The target is a cystatin domain-containing protein from Hibiscus syriacus, possibly just one domain of it: MAKAELTIIALSMLAMLFTAVNGQAAGGITAIDAKTSKEAEELGRFAVEEYNKKGNQLQFEQVVQAAQQDTNYFLRIEASDKGEKKTFNTVVQVQSGKKEMLSFT

The starting binder is a nanobody (VHH) of 124 residues: QVQLQESGGGLVQAGGSLRLSCAASEHTSSIYSMGWFRQAPGKEREFVAAIRLSSGSTYYADSVKGRFTISRDNAKRTQYLQMSSLKPEDTAVYYCAADNFPVFSPDPGLYDYWGQGTQVTVSS

Backbone model:
Amino acid sequence: MAKAELTIIALSMLAMLFTAVNGQAAGGITAIDAKTSKEAEELGRFAVEEYNKKGNQLQFEQVVQAAQQDTNYFLRIEASDKGEKKTFNTVVQVQSGKKEMLSFT
Amino acid sequence: QVQLQESGGGLVQAGGSLRLSCAASEHTSSIYSMGWFRQAPGKEREFVAAIRLSSGSTYYADSVKGRFTISRDNAKRTQYLQMSSLKPEDTAVYYCAADNFPVFSPDPGLYDYWGQGTQVTVSS
């Protein structure tokens, strides 16, 4: 492997690590600390509220995993359904302060 | 429903090698990571290795790093765990697992789909 090619590979690996540490990636996904992020909690509650508007009666418990890709937030949520704790995955898009639930499964 | 099928387990002498395979059903459209966990009798299930399907990035437990290699055959929706320099302490049931969340985790509680397990026994 040529010296210049090794240098390019090393710089690319460093850039990827730097992006991951800073929570930013070029079109990538950035982890969010679900236990400390108030935004993740707010989006999780929003998703449960939106899901309930469709005739469901979930009670939000917590967000257990969260990630962001551009304007999309991926949330793994614990919520109670008739007293039974269940886990759901949701995607919420936030653009210019407007929230939209894209999926809830 | 995603279904995972392990194969390749067996009995091997210390210092030997085995390759485990895990095939996923044709309905795997939401899977972000595939990986391996293992459980020895009387112990908790522990992380062994995982591969991110989008990037090909790999992750290993410290106890297997340098000895085990995870890989994926993109055409066959099959992942492999190549185990080399096996030790008696590697004896366990090995489980294939899949995660439909976009962030990697070594926590078995965060994996959505599991295979039935395959026994690996390393004799001294």
């Amino acid at each position: 492997m040529a010296k210049a090619e090794l240098t390019i590979i090393a710089l690319s690996m460093l850039a990827m690590l730097f992006t991951a540490v800073n929570g930013q990636a070029a079109g990538g996904i950035t982890a969010i600390d679900a236990k400390t992020s108030k935004e993740a909690e707010e989006l999780g509650r929003f998703a449960v509220e939106e899901y309930n508007k469709k005739g469901n009666q979930l009670q939000f418990e917590q967000v257990v995993q969260a990630a962001q890709q551009d304007t999309n937030y991926f949330l793994r949520i614990e919520a109670s359904d008739k007293g039974e704790k269940k886990t759901f995955n949701t995607v919420v898009q936030v653009q210019s302060g407007k929230k939209e639930m894209l999926s809830f499964t | 429903q995603v279904q995972l099928q392990e194969s390749g387990g067996g009995l091997v002498q210390a210092g030997g090698s085995l390759r485990l395979s895990c095939a996923a059903s044709e309905h795997t459209s939401s899977i972000y990571s595939m990986g391996w966990f293992r459980q020895a009798p009387g112990k908790e299930r522990e992380f062994v290795a995982a591969i991110r399907l989008s990037s090909g990035s790999t992750y290993y437990a410290d106890s297997v790093k340098g000895r085990f290699t995870i890989s994926r055959d993109n055409a066959k929706r099959t992942q492999y765990l190549q185990m080399s320099s096996l030790k008696p302490e590697d004896t366990a049931v090995y489980y294939c697992a899949a995660d439909n969340f976009p962030v990697f985790s070594p926590d078995p509680g965060l994996y959505d789909y599991w295979g039935q397990g395959t026994q690996v026994t390393v004799s001294s």

The site lies mainly on the target's strands, at V64, Q65, A66, A67, F74, L75, R76, T87, N89 and T105, with I29 and A31 in loops nearby. Residues are numbered sequentially along each chain, not by an antibody scheme.

Every structure and outcome here is computed, and nothing has been measured. Each variant is made from the working design, the best so far, and compared with it. At first that is the starting nanobody, which has no reliable predicted pose on the target.

## Variant 1: D112Q

D112 is in the binder's CDR3, and without a reliable pose it has no contacts to assign. D112Q replaces its acid with a longer, neutral amide.

The predicted effect is positive. The nanobody now settles on the target, with Q112 grazing target T87, F88, N89 and T105. Such light contact explains little, though removing a charge may make this uncharged patch easier to approach. D112Q enters the working design.

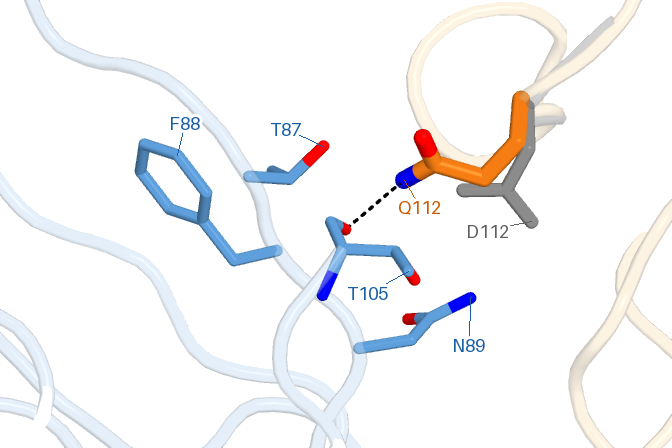
Overlay of D112Q by target T87, F88, N89 and T105, with the old side chain in gray, the new one in orange and target residues in blue. Dashes in these pictures mark polar contacts in a single prediction; some don't hold up in repeat predictions, and the text doesn't count them.

## Variant 2: F101E

Binder F101, also in CDR3, packs against target Q65, F74, L75, R76 and N89. F101E exchanges its ring for a negatively charged side chain.

This is expected to hurt badly, and the complex loses its defined pose. Glutamate might seem a natural partner for target R76, but it gives up a broad nonpolar surface and would be costly to shield from water beside target F74 and L75. F101 stays.

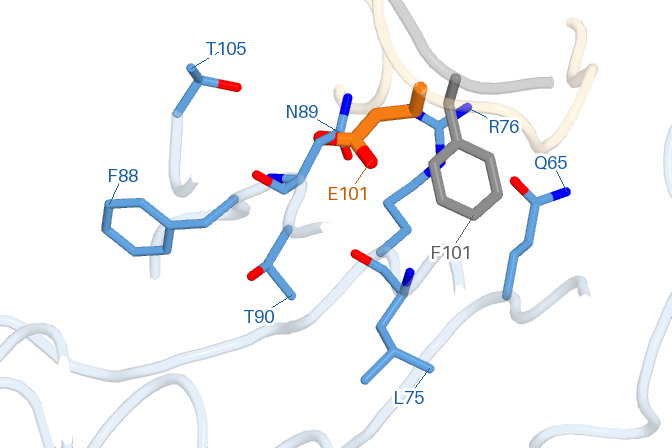
Overlay of F101E with target Q65, L75, R76, F88, N89, T90 and T105.

## Variant 3: F101L

F101L puts a smaller, branched hydrocarbon in place of the same ring, which rests on target Q65, F74, L75, R76 and N89.

The variant is far inferior by the score and cannot be placed with confidence. Being hydrophobic is apparently not enough here: leucine probably lacks the reach and flat face with which phenylalanine spans these residues. The edit is dropped.

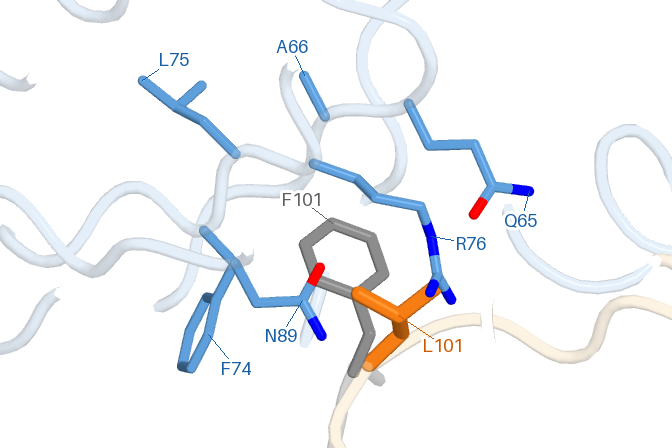
Overlay of F101L with target Q65, A66, F74, L75, R76 and N89.

## Variant 4: Y32Q

Y32, in the binder's CDR1, brushes target I29 and F74. Y32Q trades the aromatic ring for a flexible polar side chain.

The predicted effect is negative, and no dependable pose remains. The old contacts seem too light to account for this, so the tyrosine may also support the binder's own loops. The working design keeps Y32.

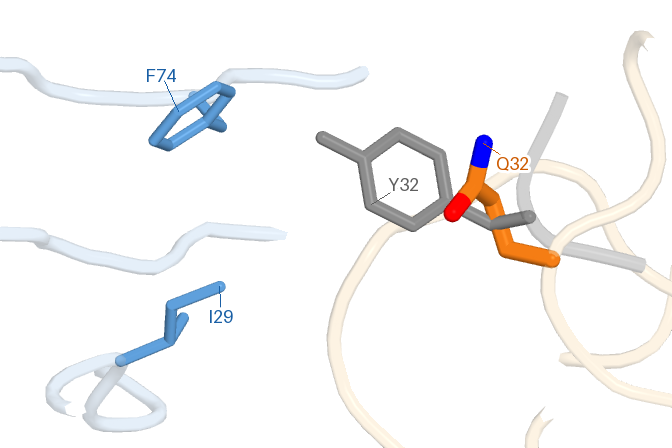
Y32Q with target I29 and F74.

## Variant 5: N100Q

In CDR3, binder N100 hydrogen-bonds to target N89 and T105. N100Q keeps the amide and extends it by one carbon.

By the score, the variant is inferior, and its placement on the target becomes uncertain. Hydrogen bonds are sensitive to distance and angle, so the longer side chain plausibly carries the amide past its partners. N100 remains.

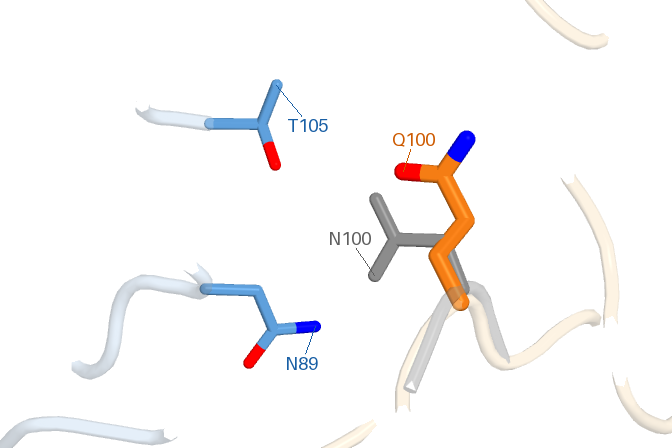
Overlay of N100Q with target N89 and T105.

## Variant 6: D99G

Binder D99 forms a salt bridge from CDR3 to target R76. D99G removes the side chain altogether.

The predicted effect is strongly negative, with no trustworthy pose. Glycine cannot pair with the arginine and also makes the backbone more flexible. Either change could unsettle the loop, and this variant cannot separate them. D99 is kept.

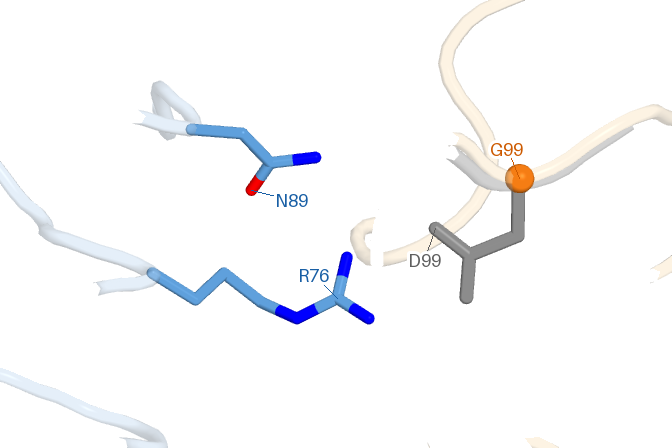
Overlay of D99G with target R76 and N89.

## Variant 7: L110Y

L110, further along the binder's CDR3, packs against target R76 and T87 and makes a backbone hydrogen bond to R76. L110Y substitutes a larger, aromatic side chain.

The edit is expected to help. The pose shifts, and Y110 keeps those contacts while reaching target V64 and Q65. A tyrosine ring can lie along an arginine while its hydroxyl tolerates polar surroundings, and the wider coverage is the likely benefit. L110Y is carried forward.

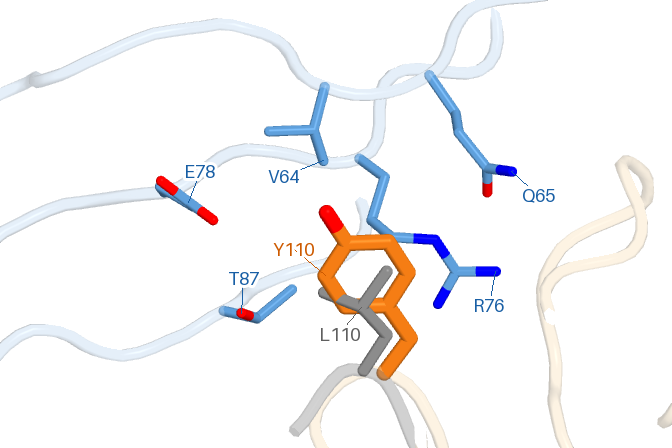
L110Y with target V64, Q65, R76, E78 and T87.

## Variant 8: F101Y

F101Y adds a hydroxyl to the binder ring that sits against target Q65, F74, L75, R76 and N89.

Small as the edit is, the score rates it far inferior, and the pose is no longer reliable. The ring's tip may have little spare room, or the hydroxyl may lose more by leaving water than it recovers at the interface. The working design is unchanged.

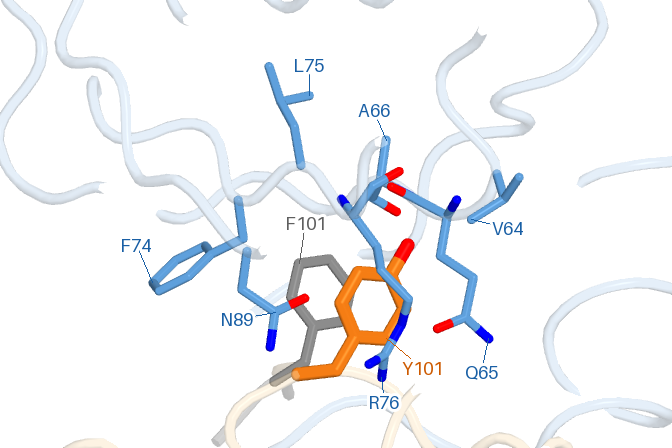
Overlay of F101Y with target V64, Q65, A66, F74, L75, R76 and N89.

## Variant 9: S105Y

The binder's S105, in CDR3, makes only glancing contact with target Q65 and R76. S105Y replaces this small residue with a bulky ring.

This is expected to hurt a great deal, and the nanobody finds no convincing pose. Light contact need not mean free space: tyrosine may crowd the target or distort a turn that serine accommodates. S105 stays.

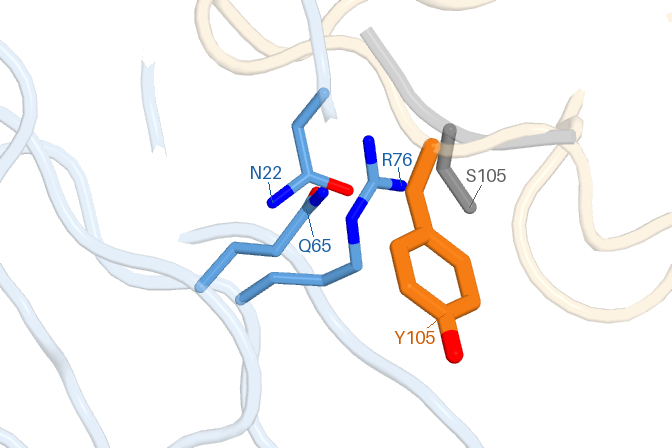
Overlay of S105Y with target N22, Q65 and R76.

## Variant 10: N100V

N100V swaps the binder amide that hydrogen-bonds to target N89 and T105 for a branched, nonpolar side chain.

The predicted effect is negative. V100 only skims target N89, the pose moves, and binder V103 loses its backbone hydrogen bond to target R76. Together with N100Q, this suggests that the position needs both hydrogen-bonding ability and asparagine's length. The edit is discarded.

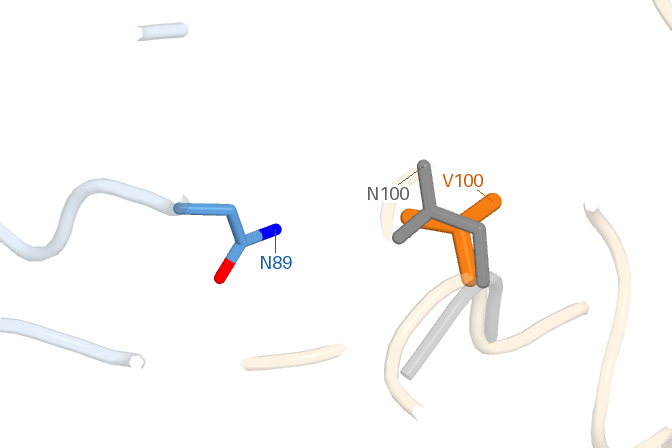
Overlay of N100V with target N89.

## Variant 11: V103L

Binder V103, in CDR3, packs on target Q65 and makes a backbone hydrogen bond to target R76. V103L lengthens the hydrocarbon side chain.

The variant is superior by the score. In a shifted pose, L103 preserves both interactions and also packs against target A31 and A67. Alanines leave room above the backbone, and leucine seems long enough to fill space that valine leaves open. V103L joins the working design.

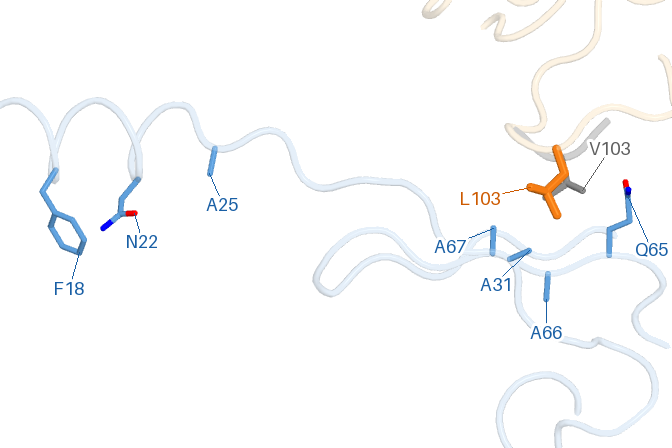
V103L with target F18, N22, A25, A31, Q65, A66 and A67.

## Variant 12: D107K

D107 lies in the binder's CDR3 but has no lasting contact with the target. D107K reverses its charge.

The predicted effect is positive. K107 has no steady partner on the target either, so contacts do not explain the gain. An influence on loop shape or overall charge is possible. D107K is carried forward.

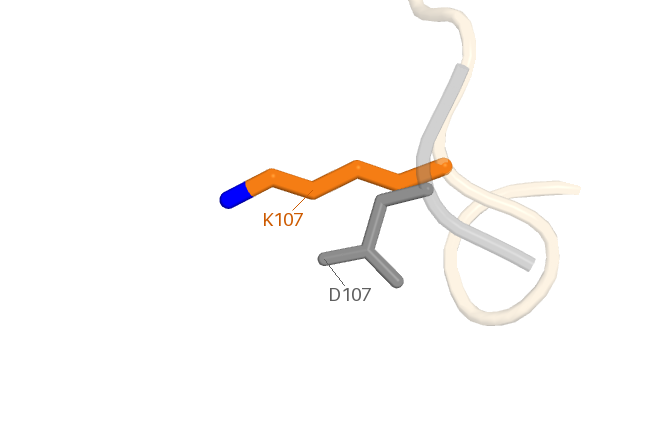
Close-up of D107K, with no target residue near enough to be drawn.

## Variant 13: S54R and Q112T

Binder S54, in CDR2, grazes target A26, while binder Q112 by now hydrogen-bonds to target N89. S54R introduces a long, positive side chain, and Q112T a short one bearing a hydroxyl.

Together they are expected to help. R54 lightly touches target I29, and T112 keeps the hydrogen bond to N89. Threonine may hold that bond with less flexibility to lose, but the contacts change little and neither edit can be credited alone. Both enter the working design.

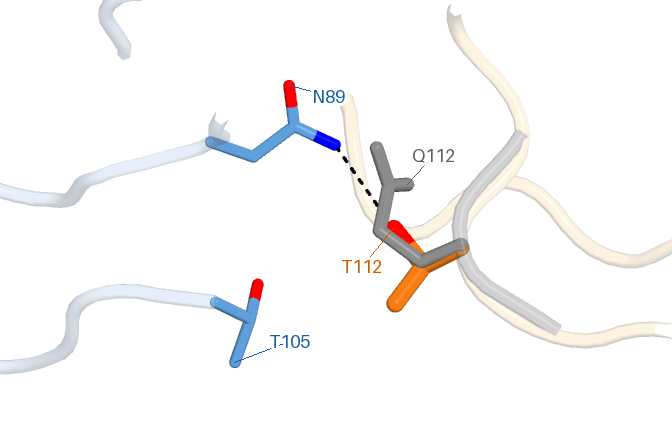
Overlay of Q112T with target N89 and T105.

## Variant 14: R54Y and F101Y

Binder R54 brushes target I29, and binder F101 now packs against target Q65, A66, F74, L75, R76 and N89. R54Y and F101Y place tyrosine at both positions.

The pair is far inferior by the score. Y54 packs on target A25, while Y101 keeps most of the ring's packing and hydrogen-bonds to the backbone of target Q65, A66 and F74. These additions look attractive, but a hydrogen bond does not necessarily repay the cost of burying a polar group. F101Y is the likelier culprit, given its earlier result alone, although R54Y may contribute. Neither is kept.

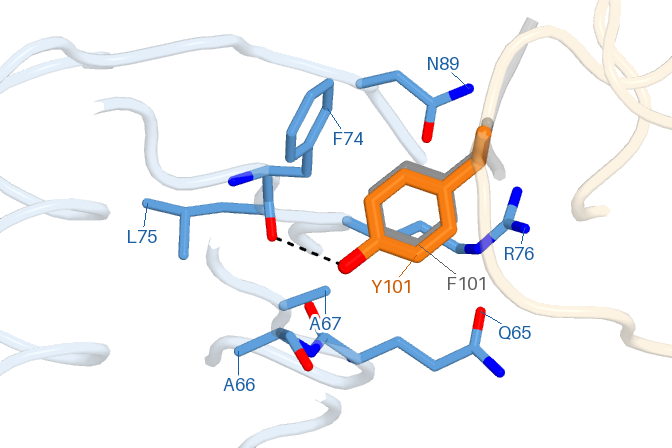
F101Y with target Q65, A66, A67, F74, L75, R76 and N89.

## Variant 15: F104V and P106L

In the binder's CDR3, F104 makes a backbone hydrogen bond to target Q65, and P106 has no steady target contact. F104V shrinks the first, and P106L removes the ring that restrains the backbone at the second.

Their combined predicted effect is negative. V104 keeps the backbone bond, L106 finds no steady partner, and binder Y32 gains packing on target I29. Nothing in these contacts explains the decline. Either edit might weaken the loop's internal support, and both are dropped.

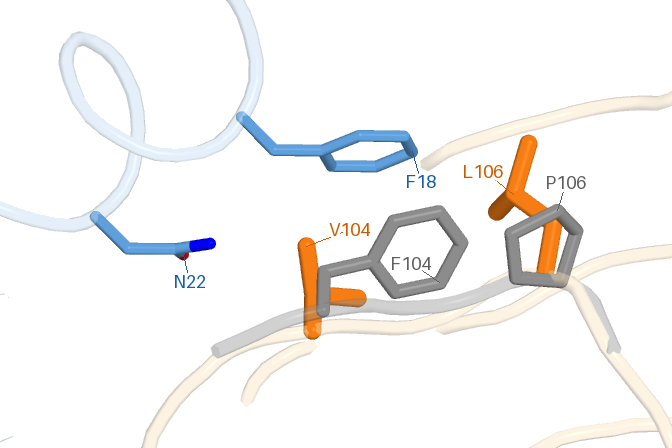
Overlay of F104V and P106L with target F18 and N22.

## Variant 16: L103S

Binder L103 packs against target A31, Q65 and A67 and makes a backbone hydrogen bond to target R76. L103S makes the side chain small and polar.

The edit is expected to hurt severely. S103 retains the backbone bond but loses the packing, and binder T112 loses its hydrogen bond to target N89. The results for valine, leucine and serine all fit a preference for nonpolar bulk here. L103 stays.

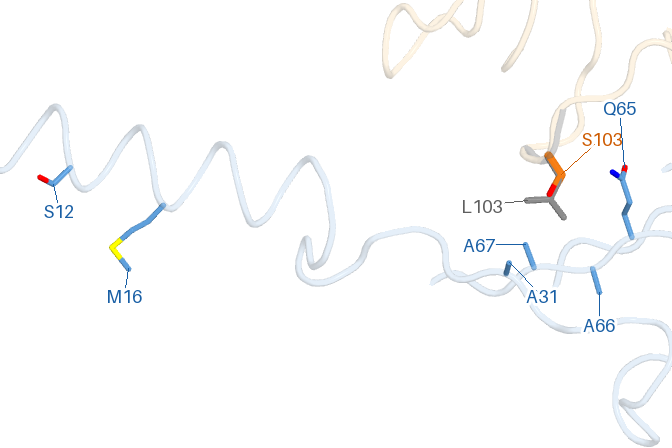
L103S with target S12, M16, A31, Q65, A66 and A67.

## What the target wants

The best design overall is variant 13, carrying S54R, V103L, D107K, L110Y and D112T, the last reached by way of glutamine. It is far superior to the start by the score and has a confidently predicted interface.

Its sequence is: QVQLQESGGGLVQAGGSLRLSCAASEHTSSIYSMGWFRQAPGKEREFVAAIRLRSGSTYYADSVKGRFTISRDNAKRTQYLQMSSLKPEDTAVYYCAADNFPLFSPKPGYYTYWGQGTQVTVSS

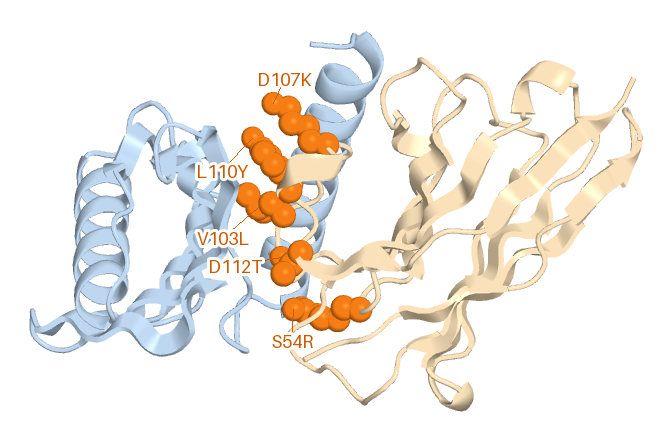
The whole final complex, with the target in pale blue, the binder in pale orange and side chains that differ from the start as orange spheres.

The predictions favor an interface carried by CDR3 and organized around target R76, which forms a salt bridge with binder D99 and hydrogen-bonds to the backbone of binder L103 and Y110. The binder's F104 adds a backbone bond to target Q65.

For packing, they favor phenylalanine at binder position 101, against target Q65, A66, F74, L75, R76 and N89, with binder P102 alongside on target I29 and F74. Leucine suits binder position 103, where it reaches target A31 and A67, and tyrosine suits position 110, over target V64, R76 and T87. The polar edge is best served by short, neutral hydrogen-bonding side chains: binder N100 for target N89 and T105, and binder T112 for N89. The binder's K107 and R54 have no clear structural explanation, and R54 is never tested alone.

On the binder, the predictions argue against removing the acid at 99, lengthening the amide at 100 or making it nonpolar, replacing F101 even with a close relative, shrinking 103, or putting a bulky ring at 105. They also favor keeping Y32 and the F104 and P106 pair, which may matter more for loop shape than for direct contact.